A phenylalanine on a β-strand of the target, an ABM domain-containing protein from Streptomyces, lies in a binding site assembled from strands, helices and a loop. The binder is a helical miniprotein of 76 residues. All structures and outcomes described here are computed, and none has been measured in an experiment.

Target sequence: MRFVQIIEFETERLEEMQQVLEEAGRRNADRTNGPTHSMLLKDRDKPGRYLALIEFGSYEEAMRNNDDPETSAMAQRLDALSTGERVFTNCDLLDARDLK

Starting binder sequence: LGEYAELFRQVGEAPSASARADVLRRIVDGAVNPEDPEGRRLRSKLDEIVANPSPAYDNELVSLRSALRRYVEARS

Predicted complex (target, then binder):
């Protein structure tokens, strides 16, 4: 079953955060168990608050991503750019459709 | 950070998520006041992360390290 991790975070340094995320995306593109799709959302009602939705082919592939030291290094860079605790929600993808 | 500074460094340099959790446990055991609601929250969070590993496992440990650092700094 496809898996989506939702990461809620706050930052005053969005451009730097995006650069880190783009670097992570390039590195993960060569991995067979890396993310397959992502979205970055800005909360319109709470300035400085964002959500990242990171899709993996499965929960098991996402679990194996935890074992990569580069993932840990990237997590530390993202945490340093955040202005609070990040919140993680682990979801099974039940349905995704293009409606137009 | 005082006496915990070296432990926080070790969290960042840990070779694995399991090693990171072990060092965080040492900080929690030494620095967290069990009568303090924020202290109890941080201990409970570590317990949850370790008991129920998820795809966010190492990310949650990194986030907890930062929250725990703020907790220790506020009380030093």
């Amino acid at each position: 079953m496809r898996f989506v991790q939702i990461i809620e975070f706050e930052t005053e340094r969005l451009e730097e955060m995006q650069q880190v995320l783009e670097e992570a995306g390039r590195r993960n593109a060569d991995r067979t168990n890396g993310p397959t799709h992502s979205m970055l959302l800005k909360d319109r009602d709470k300035p400085g608050r964002y959500l990242a939705l990171i899709e993996f082919g499965s929960y098991e592939e996402a679990m194996r991503n935890n074992d990569d030291p580069e993932t840990s290094a990237m997590a530390q860079r993202l945490d340093a750019l955040s202005t609070g605790e990040r919140v993680f929600t682990n979801c099974d993808l039940l349905d995704a459709r293009d409606l137009k | 950070l005082g006496e915990y500074a070296e432990l926080f460094r070790q969290v960042g340099e840990a070779p694995s998520a399991s090693a990171r959790a072990d060092v965080l446990r040492r900080i929690v055991d030494g620095a967290v006041n069990p009568e303090d609601p924020e202290g109890r929250r941080l201990r409970s969070k570590l317990d949850e992360i370790v008991a129920n590993p998820s795809p966010a496992y190492d990310n949650e440990l990194v986030s907890l390290r930062s929250a725990l650092r703020r907790y220790v700094e506020a009380r030093s």

The binder meets this phenylalanine, Phe88, with its fourth helix and the loop leading into it. Each mutant is made from the template, meaning the best binder so far, and is compared with it. Mutations are carried forward only where stated.

Ala56→Ile enlarges a binder loop residue that rests on target Phe88. The binder bearing it is predicted to stick to the target far worse than the template. No reliable bound structure emerges, so a lack of room for the branched side chain is only an inference.

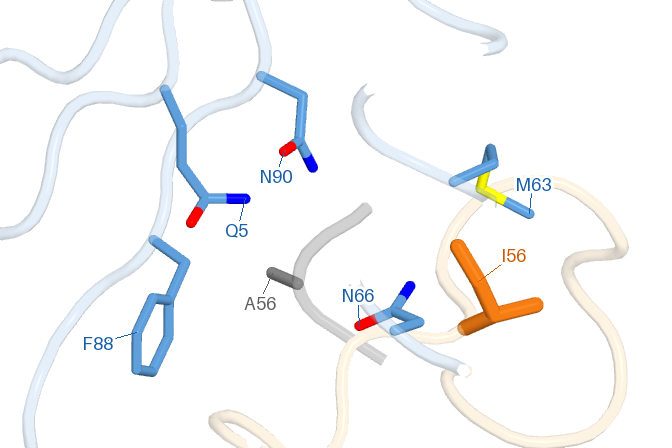
Ala56→Ile is overlaid on the template's pose near target Gln5, Phe88 and Asn90, with the old side chain gray, the new one orange and target residues blue. The close-ups each come from a single predicted structure, whose polar contacts are dashed; the text goes by what most predictions agree on, which may be fewer bonds.

Arg20→Lys and Ser63→Ala are made together. Binder Arg20, in helix 2, hydrogen-bonds to target Ser72, and Ser63, in helix 4, to the backbone of target Arg86. Versus the template, this mutant is predicted to bind about equally well. Lys20 keeps the bond to Ser72, while Ala63 trades its hydrogen bond for contact with target Phe88, suggesting that the serine hydroxyl is dispensable.

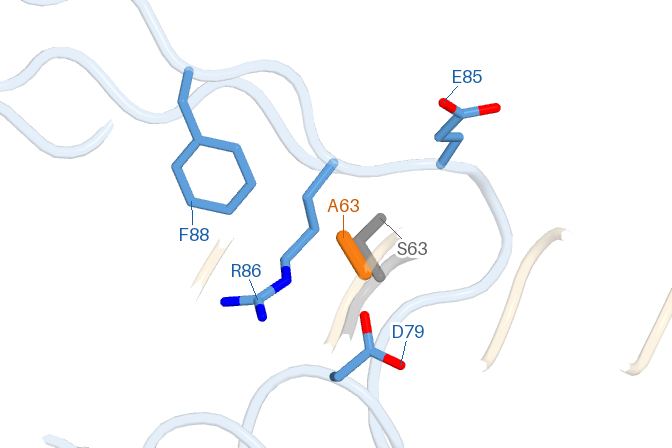
Ser63→Ala is shown with target Asp79, Glu85, Arg86 and Phe88.

Ala56→Glu and Ser63→Tyr replace the small residues that touch target Phe88 and the Arg86 backbone, respectively. In this binder, the pair greatly reduces predicted binding. The mutant cannot be placed on the target with confidence. Crowding is plausible at either position, but the two effects cannot be separated.

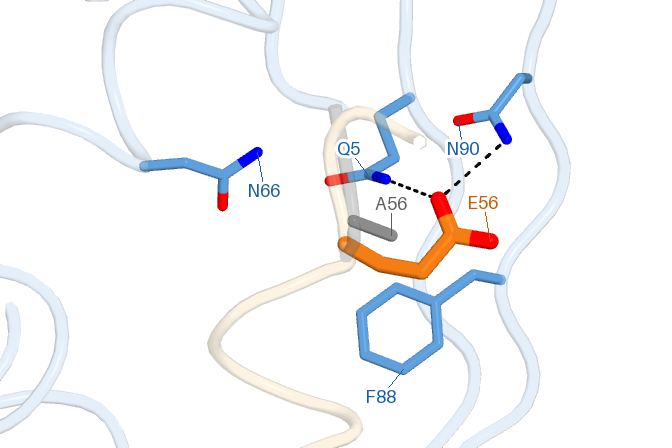
Ala56→Glu is shown with target Gln5, Asn66, Phe88 and Asn90.

Asn59→Met removes a helix 4 amide that hydrogen-bonds to target Arg86 and lies against Phe88. Its computed effect is to leave binding much as it is. Met59 touches target Ile7, Ala75 and Phe88, while binder Val62 loses contact with Ala75. The new nonpolar packing may roughly repay what is lost.

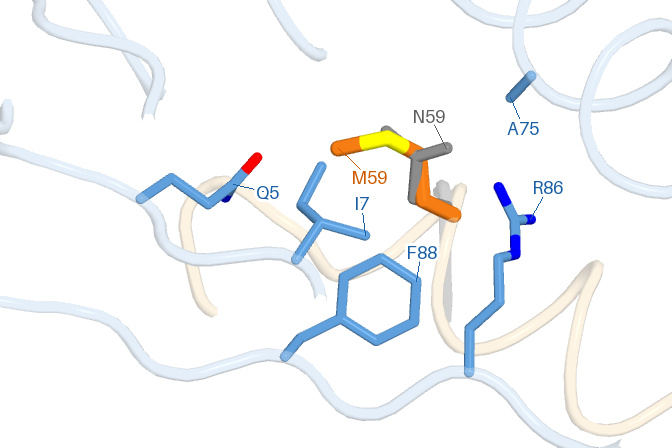
Asn59→Met is shown with target Ile7, Ala75, Arg86 and Phe88.

Ala56→Ser adds a hydroxyl to the loop residue beside target Phe88. For this binder, the mutation is predicted to help binding, and the mutant becomes the template. Ser56 retains the Phe88 contact and gains a hydrogen bond to target Asn90. Serine probably suits the spot because it reaches a polar partner with very little added volume.

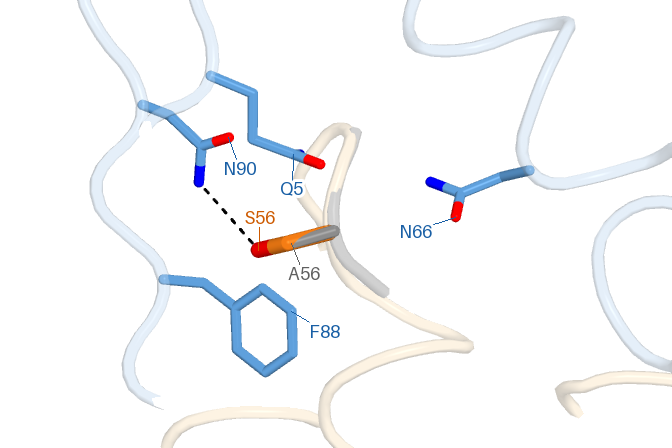
Ala56→Ser is shown with target Gln5, Asn66, Phe88 and Asn90.

Asp58→Lys reverses the charge of a helix 4 residue that hydrogen-bonds to target Ser72 and, through its backbone, to target Asn66. The binder bearing it is expected to hold the target less well than the template. Lys58 bonds to the backbone of target Asn66 and Asp68 and lies against Asn66 and Thr71, but the Ser72 bond is gone. Bonds from binder Gly12 to target Gln76 and from binder Ser63 to target Arg86 also disappear, suggesting that the lysine shifts how the binder sits.

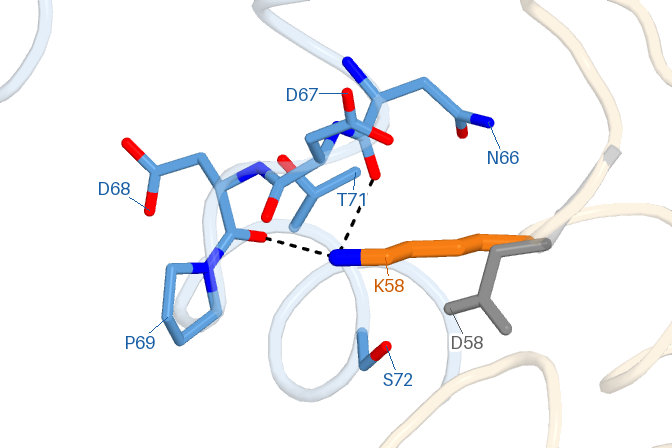
Asp58→Lys is shown with target Asn66, Asp68, Thr71 and Ser72.

Ser63→Thr adds a methyl group to the residue bonded to the backbone of target Arg86. Versus the template, the mutant binds about equally well in the prediction. Thr63 hydrogen-bonds to target Asp79 and Arg86 and touches Glu85 and Arg86. The slightly larger side chain seems to fit, although its extra contacts bring no clear advantage.

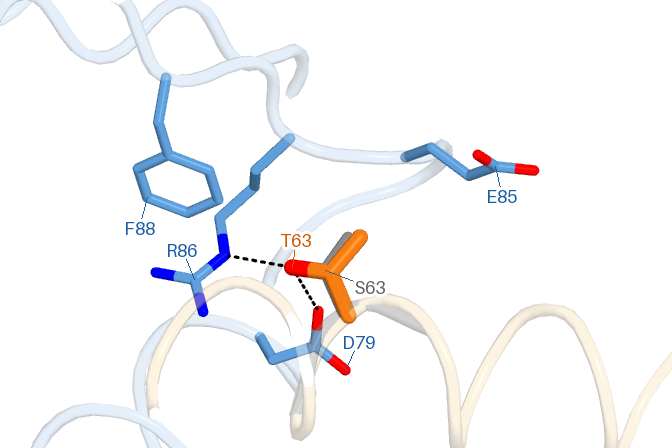
Ser63→Thr is shown with target Asp79, Glu85, Arg86 and Phe88.

Val62→Ile and Ser66→Lys alter successive turns of helix 4. Val62 sits against target Ala75, Gln76 and Asp79, and Ser66 hydrogen-bonds to that same aspartate. In this binder, the pair boosts predicted binding, and both mutations enter the template. Ile62 keeps the valine's partners. Lys66 forms a salt bridge with target Asp79, lies along Asp79 and Gly84, and bonds to the backbone of Asp79, Ser82 and Gly84. A long, positive side chain suits the carboxylate and backbone carbonyls where this target helix ends, and isoleucine may fill its space better, but neither mutation is tested alone.

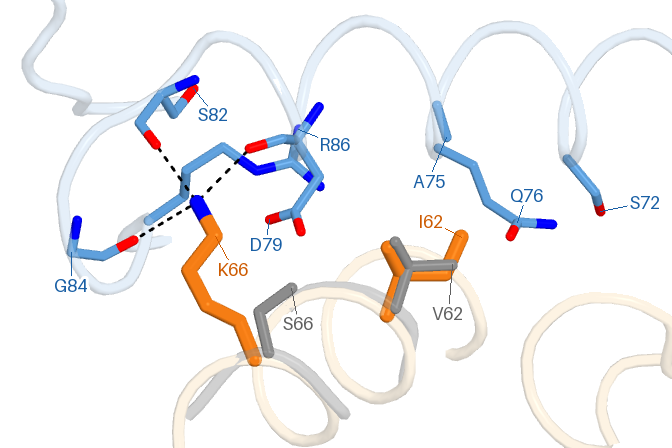
Val62→Ile and Ser66→Lys are shown with target Ala75, Gln76, Asp79, Ser82 and Gly84.

Arg41→Asn and Ile62→Glu change a helix 3 residue that forms a salt bridge with target Glu85 and the helix 4 residue covering target Ala75, Gln76 and Asp79. What they do to modelled binding is weaken it severely. No dependable arrangement of the complex is obtained. Losing the salt bridge and placing an acid near Asp79 could both be costly, in unknown proportions.

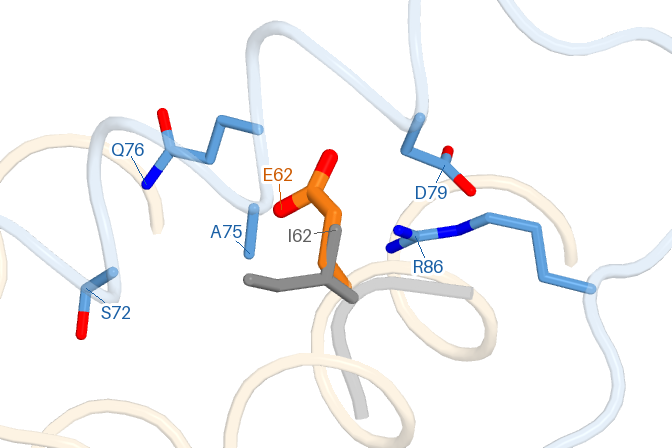
Ile62→Glu is shown with target Ala75, Gln76 and Asp79.

Ser56→Val replaces the loop serine that touches target Phe88 and bonds to Asn90. For this binder, the mutation strongly hinders predicted binding. Val56 contacts target Gln5 and Phe88, but its side chain cannot bond to Asn90. Since alanine also lacks a hydroxyl, the branched bulk probably contributes, as it may with isoleucine.

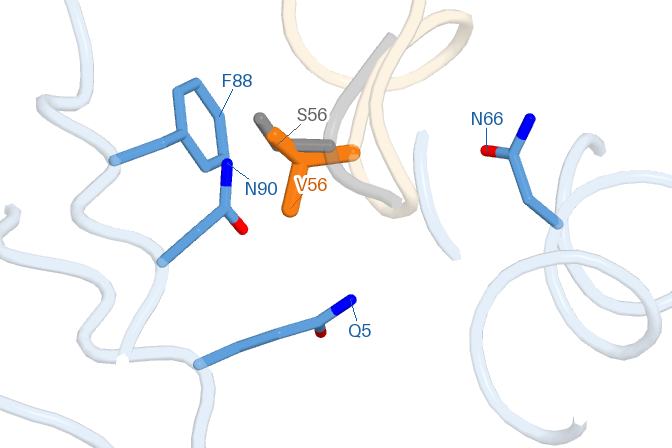
Ser56→Val is shown with target Gln5, Phe88 and Asn90.

Ser56→Asn puts an amide in place of the same serine, next to target Phe88 and Asn90. The binder bearing it is predicted to stick far less well than the template. Asn56 hydrogen-bonds to target Gln5 and Asn90 and still touches Phe88, but the backbone of binder Asp58 loses its bond to target Asn66. Even a polar side chain appears to displace its neighbours here if it is larger than serine.

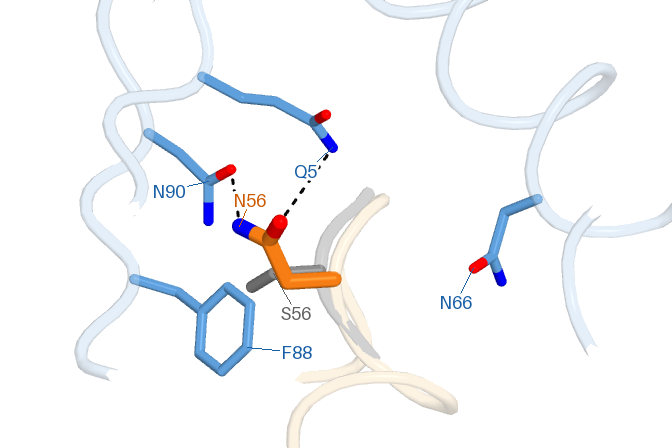
Ser56→Asn is shown with target Gln5, Asn66, Phe88 and Asn90.

Ser56→Asn is next combined with Ala67→Met. The serine contacts target Phe88 and Asn90, and the alanine, in helix 4, rests on target Glu85. Versus the template, the double mutant is predicted to bind worse. Asn56 again bonds to target Gln5 and Asn90, Met67 stays on Glu85, and binder Lys66 no longer lies against target Gly84. The loss is smaller than with Asn56 alone, so methionine may compensate in part, though the contacts do not show how.

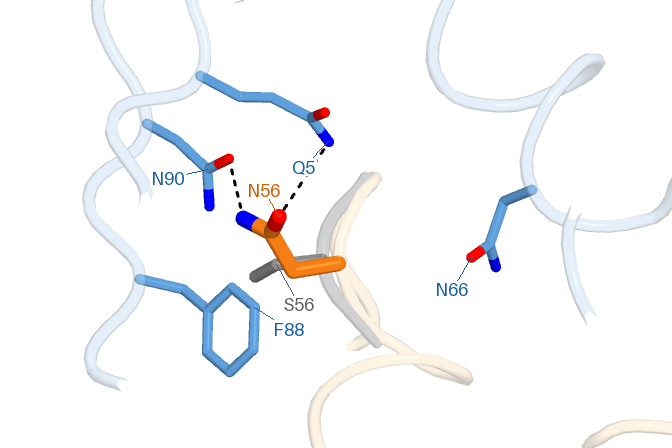
Ser56→Asn in the double mutant is shown with target Gln5, Phe88 and Asn90.

Ser63→Thr is made again, now alongside Ile62 and Lys66, with the serine still bonded to the backbone of target Arg86. In this binder, it does not appreciably alter computed binding. Thr63 touches target Glu85 and Arg86 without its earlier hydrogen bonds, and binder Lys66 loses its packing against target Gly84. A hydrogen bond from position 63 again appears optional.

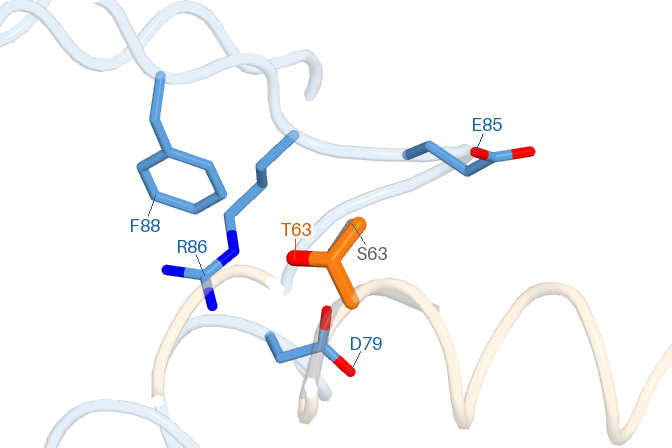
Ser63→Thr is shown beside target Asp79, Glu85 and Arg86.

Pro55→Met changes the binder loop residue nestled among target Phe3, Tyr59, Ala62 and Met63. Its predicted effect is to weaken binding greatly. Met55 keeps these partners and also lies against target Gln5 and Phe56, but its backbone bonding moves from Gln5 to target Tyr59 and Asn66. Binder Asp58 loses its own backbone bond to Asn66. The compact proline ring probably sets a loop shape that a flexible chain cannot hold.

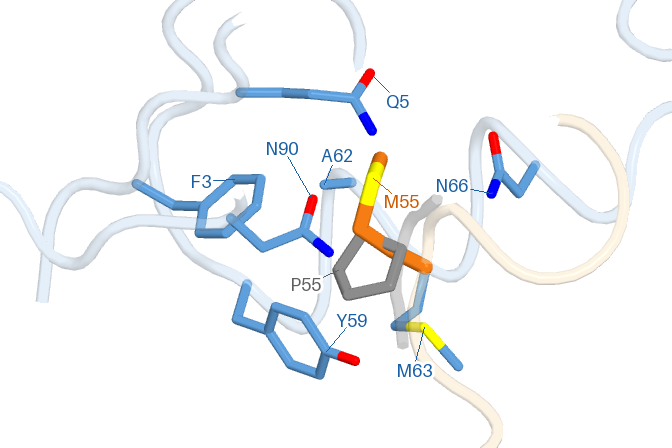
Pro55→Met is shown with target Phe3, Tyr59, Ala62 and Met63.

Tyr57→Phe removes the hydroxyl from a residue early in helix 4 that only grazes target Asn66. For this binder, the mutation is expected to help binding, and it is carried into the template. The backbones of binder Phe57 and Ser54 now hydrogen-bond to Asn66, and binder Asp58 settles against it. The benefit seems indirect, perhaps a closer seating of the loop and helix, since the new contacts do not involve the ring.

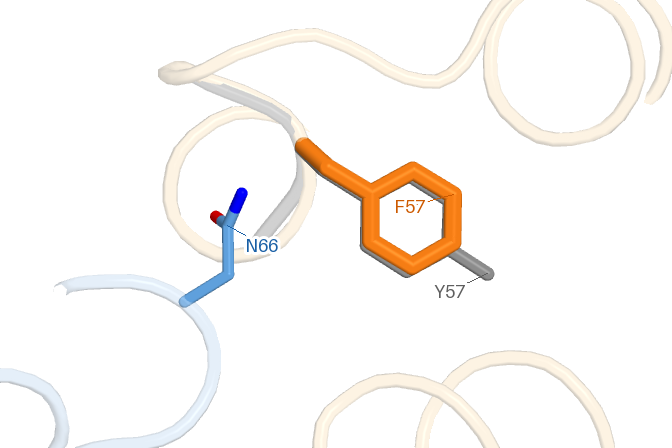
Tyr57→Phe is shown with target Asn66.

Pro55→Val substitutes a similarly sized side chain for the proline, which now touches target Phe3, Tyr59, Ala62, Met63 and Asn90. The binder bearing it is modelled as sticking far worse than the template. Val55 keeps all but the Asn90 contact and bonds through its backbone to target Asn66, while binder Ser54, Phe57 and Asp58 lose their backbone bonds to that residue. As with methionine, nonpolar contact apparently cannot replace proline's backbone geometry.

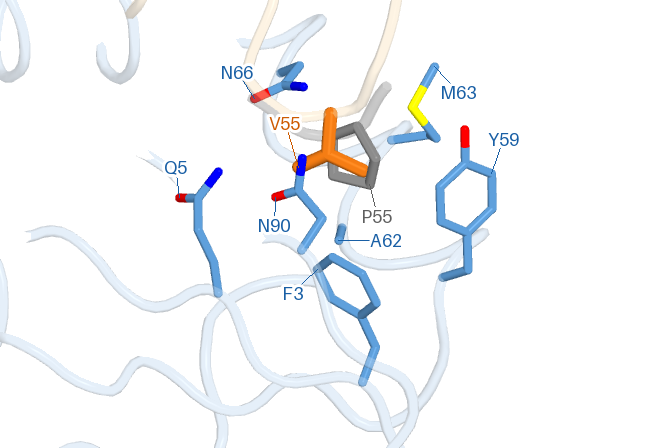
Pro55→Val is shown with target Phe3, Tyr59, Met63 and Asn66.

Asn59→Trp places an indole where the amide meets target Arg86 and Phe88. Versus the template, the mutant is predicted to bind far worse. Trp59 touches target Ile7, Thr71, Met74, Ala75 and Phe88 but gives up the Arg86 bond. Binder Phe57 loses its bond to target Asn66, Asp58 its packing there, and Lys66 its bond to target Gly84. Given that methionine is tolerated in an earlier template, the rigid bulk of tryptophan probably wedges the surfaces apart.

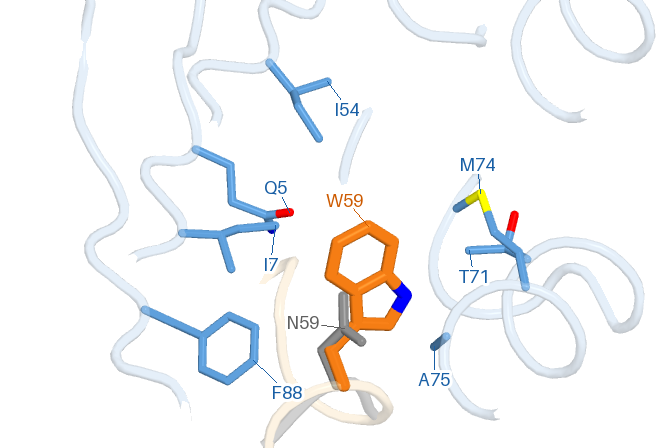
Asn59→Trp is shown with target Ile7, Thr71, Met74, Ala75 and Phe88.

Arg41→Tyr replaces the helix 3 arginine paired with target Glu85. In this binder, the mutation reduces predicted binding. Tyr41 scarcely reaches Glu85, and the lost salt bridge is the likely cost. Binder Glu38 is no longer close to Glu85, but relief of that repulsion is apparently not enough to compensate.

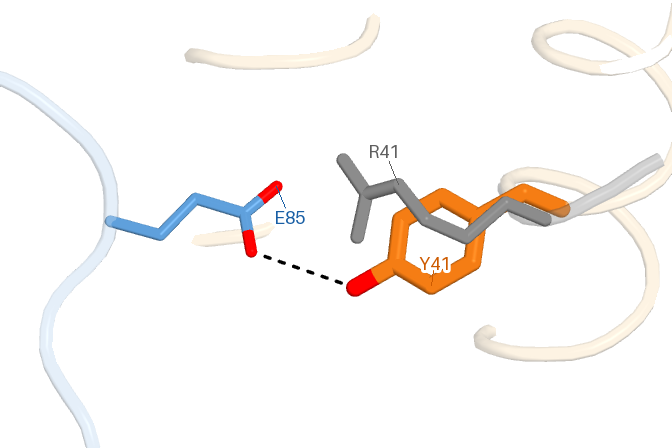
Arg41→Tyr is shown with target Glu85.

Ser63→His introduces a ring at the position bonded to the backbone of target Arg86. What it does to computed binding is weaken it sharply. His63 preserves that bond and presses on target Glu85, Arg86 and Phe88, yet binder Arg41 loses its salt bridge to Glu85 and binder Ser54 its backbone bond to target Asn66. A size limit would explain this, and would fit the mutants containing alanine, threonine and tyrosine here.

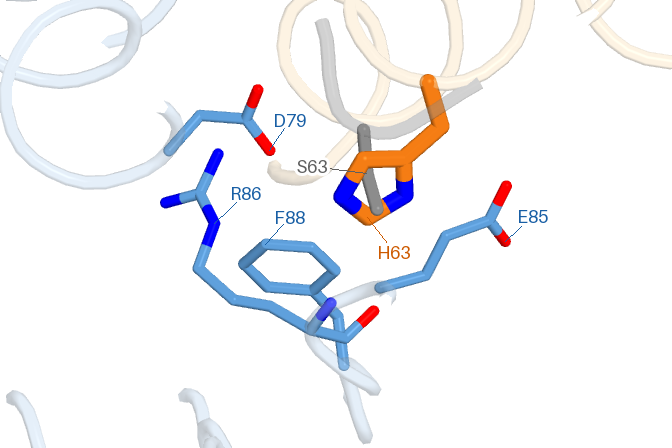
Ser63→His is shown with target Asp79, Glu85, Arg86 and Phe88.

The best design overall carries Ala56→Ser, Tyr57→Phe, Val62→Ile and Ser66→Lys. It is predicted to bind far better than the starting binder, and its interface is modelled with confidence.

Final binder sequence: LGEYAELFRQVGEAPSASARADVLRRIVDGAVNPEDPEGRRLRSKLDEIVANPSPSFDNELISLRKALRRYVEARS

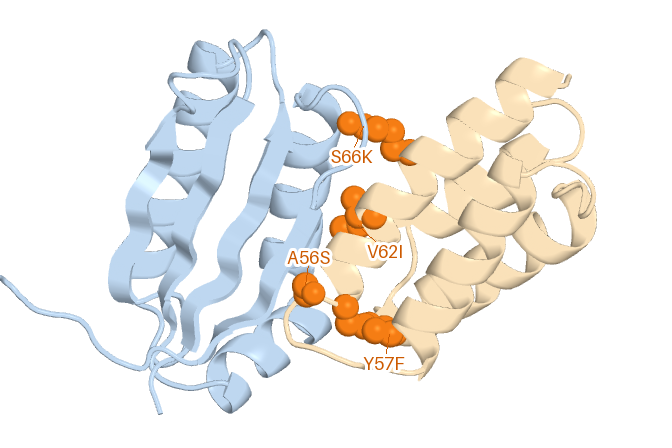
The final complex is shown with the target pale blue, the binder pale orange and the side chains that differ from the start as orange spheres.

Against this target, the predictions favor a compact, closely fitted binder loop: proline at 55 for the nonpolar patch of target Phe3, Tyr59, Ala62 and Met63, and serine at 56 to touch target Phe88 while bonding to Asn90. They prefer phenylalanine to tyrosine at 57 and aspartate to lysine at 58, with the surrounding backbone bonded to target Asn66. Further along helix 4, they accept asparagine or methionine at 59 and a small residue at 63. At the acidic edge of the site, they favor isoleucine at 62 together with lysine at 66 beside target Asp79, and arginine at 41 opposite target Glu85.

The predictions disfavor replacing the proline, exceeding the size of serine at 56, placing rings at 59 or 63, and removing the positive charge at 41. An acid at 62 is also suspect, although it is not tested alone. Larger side chains often gain local contacts while predicted binding falls, so a new contact is best judged by whether the rest of the interface stays in place.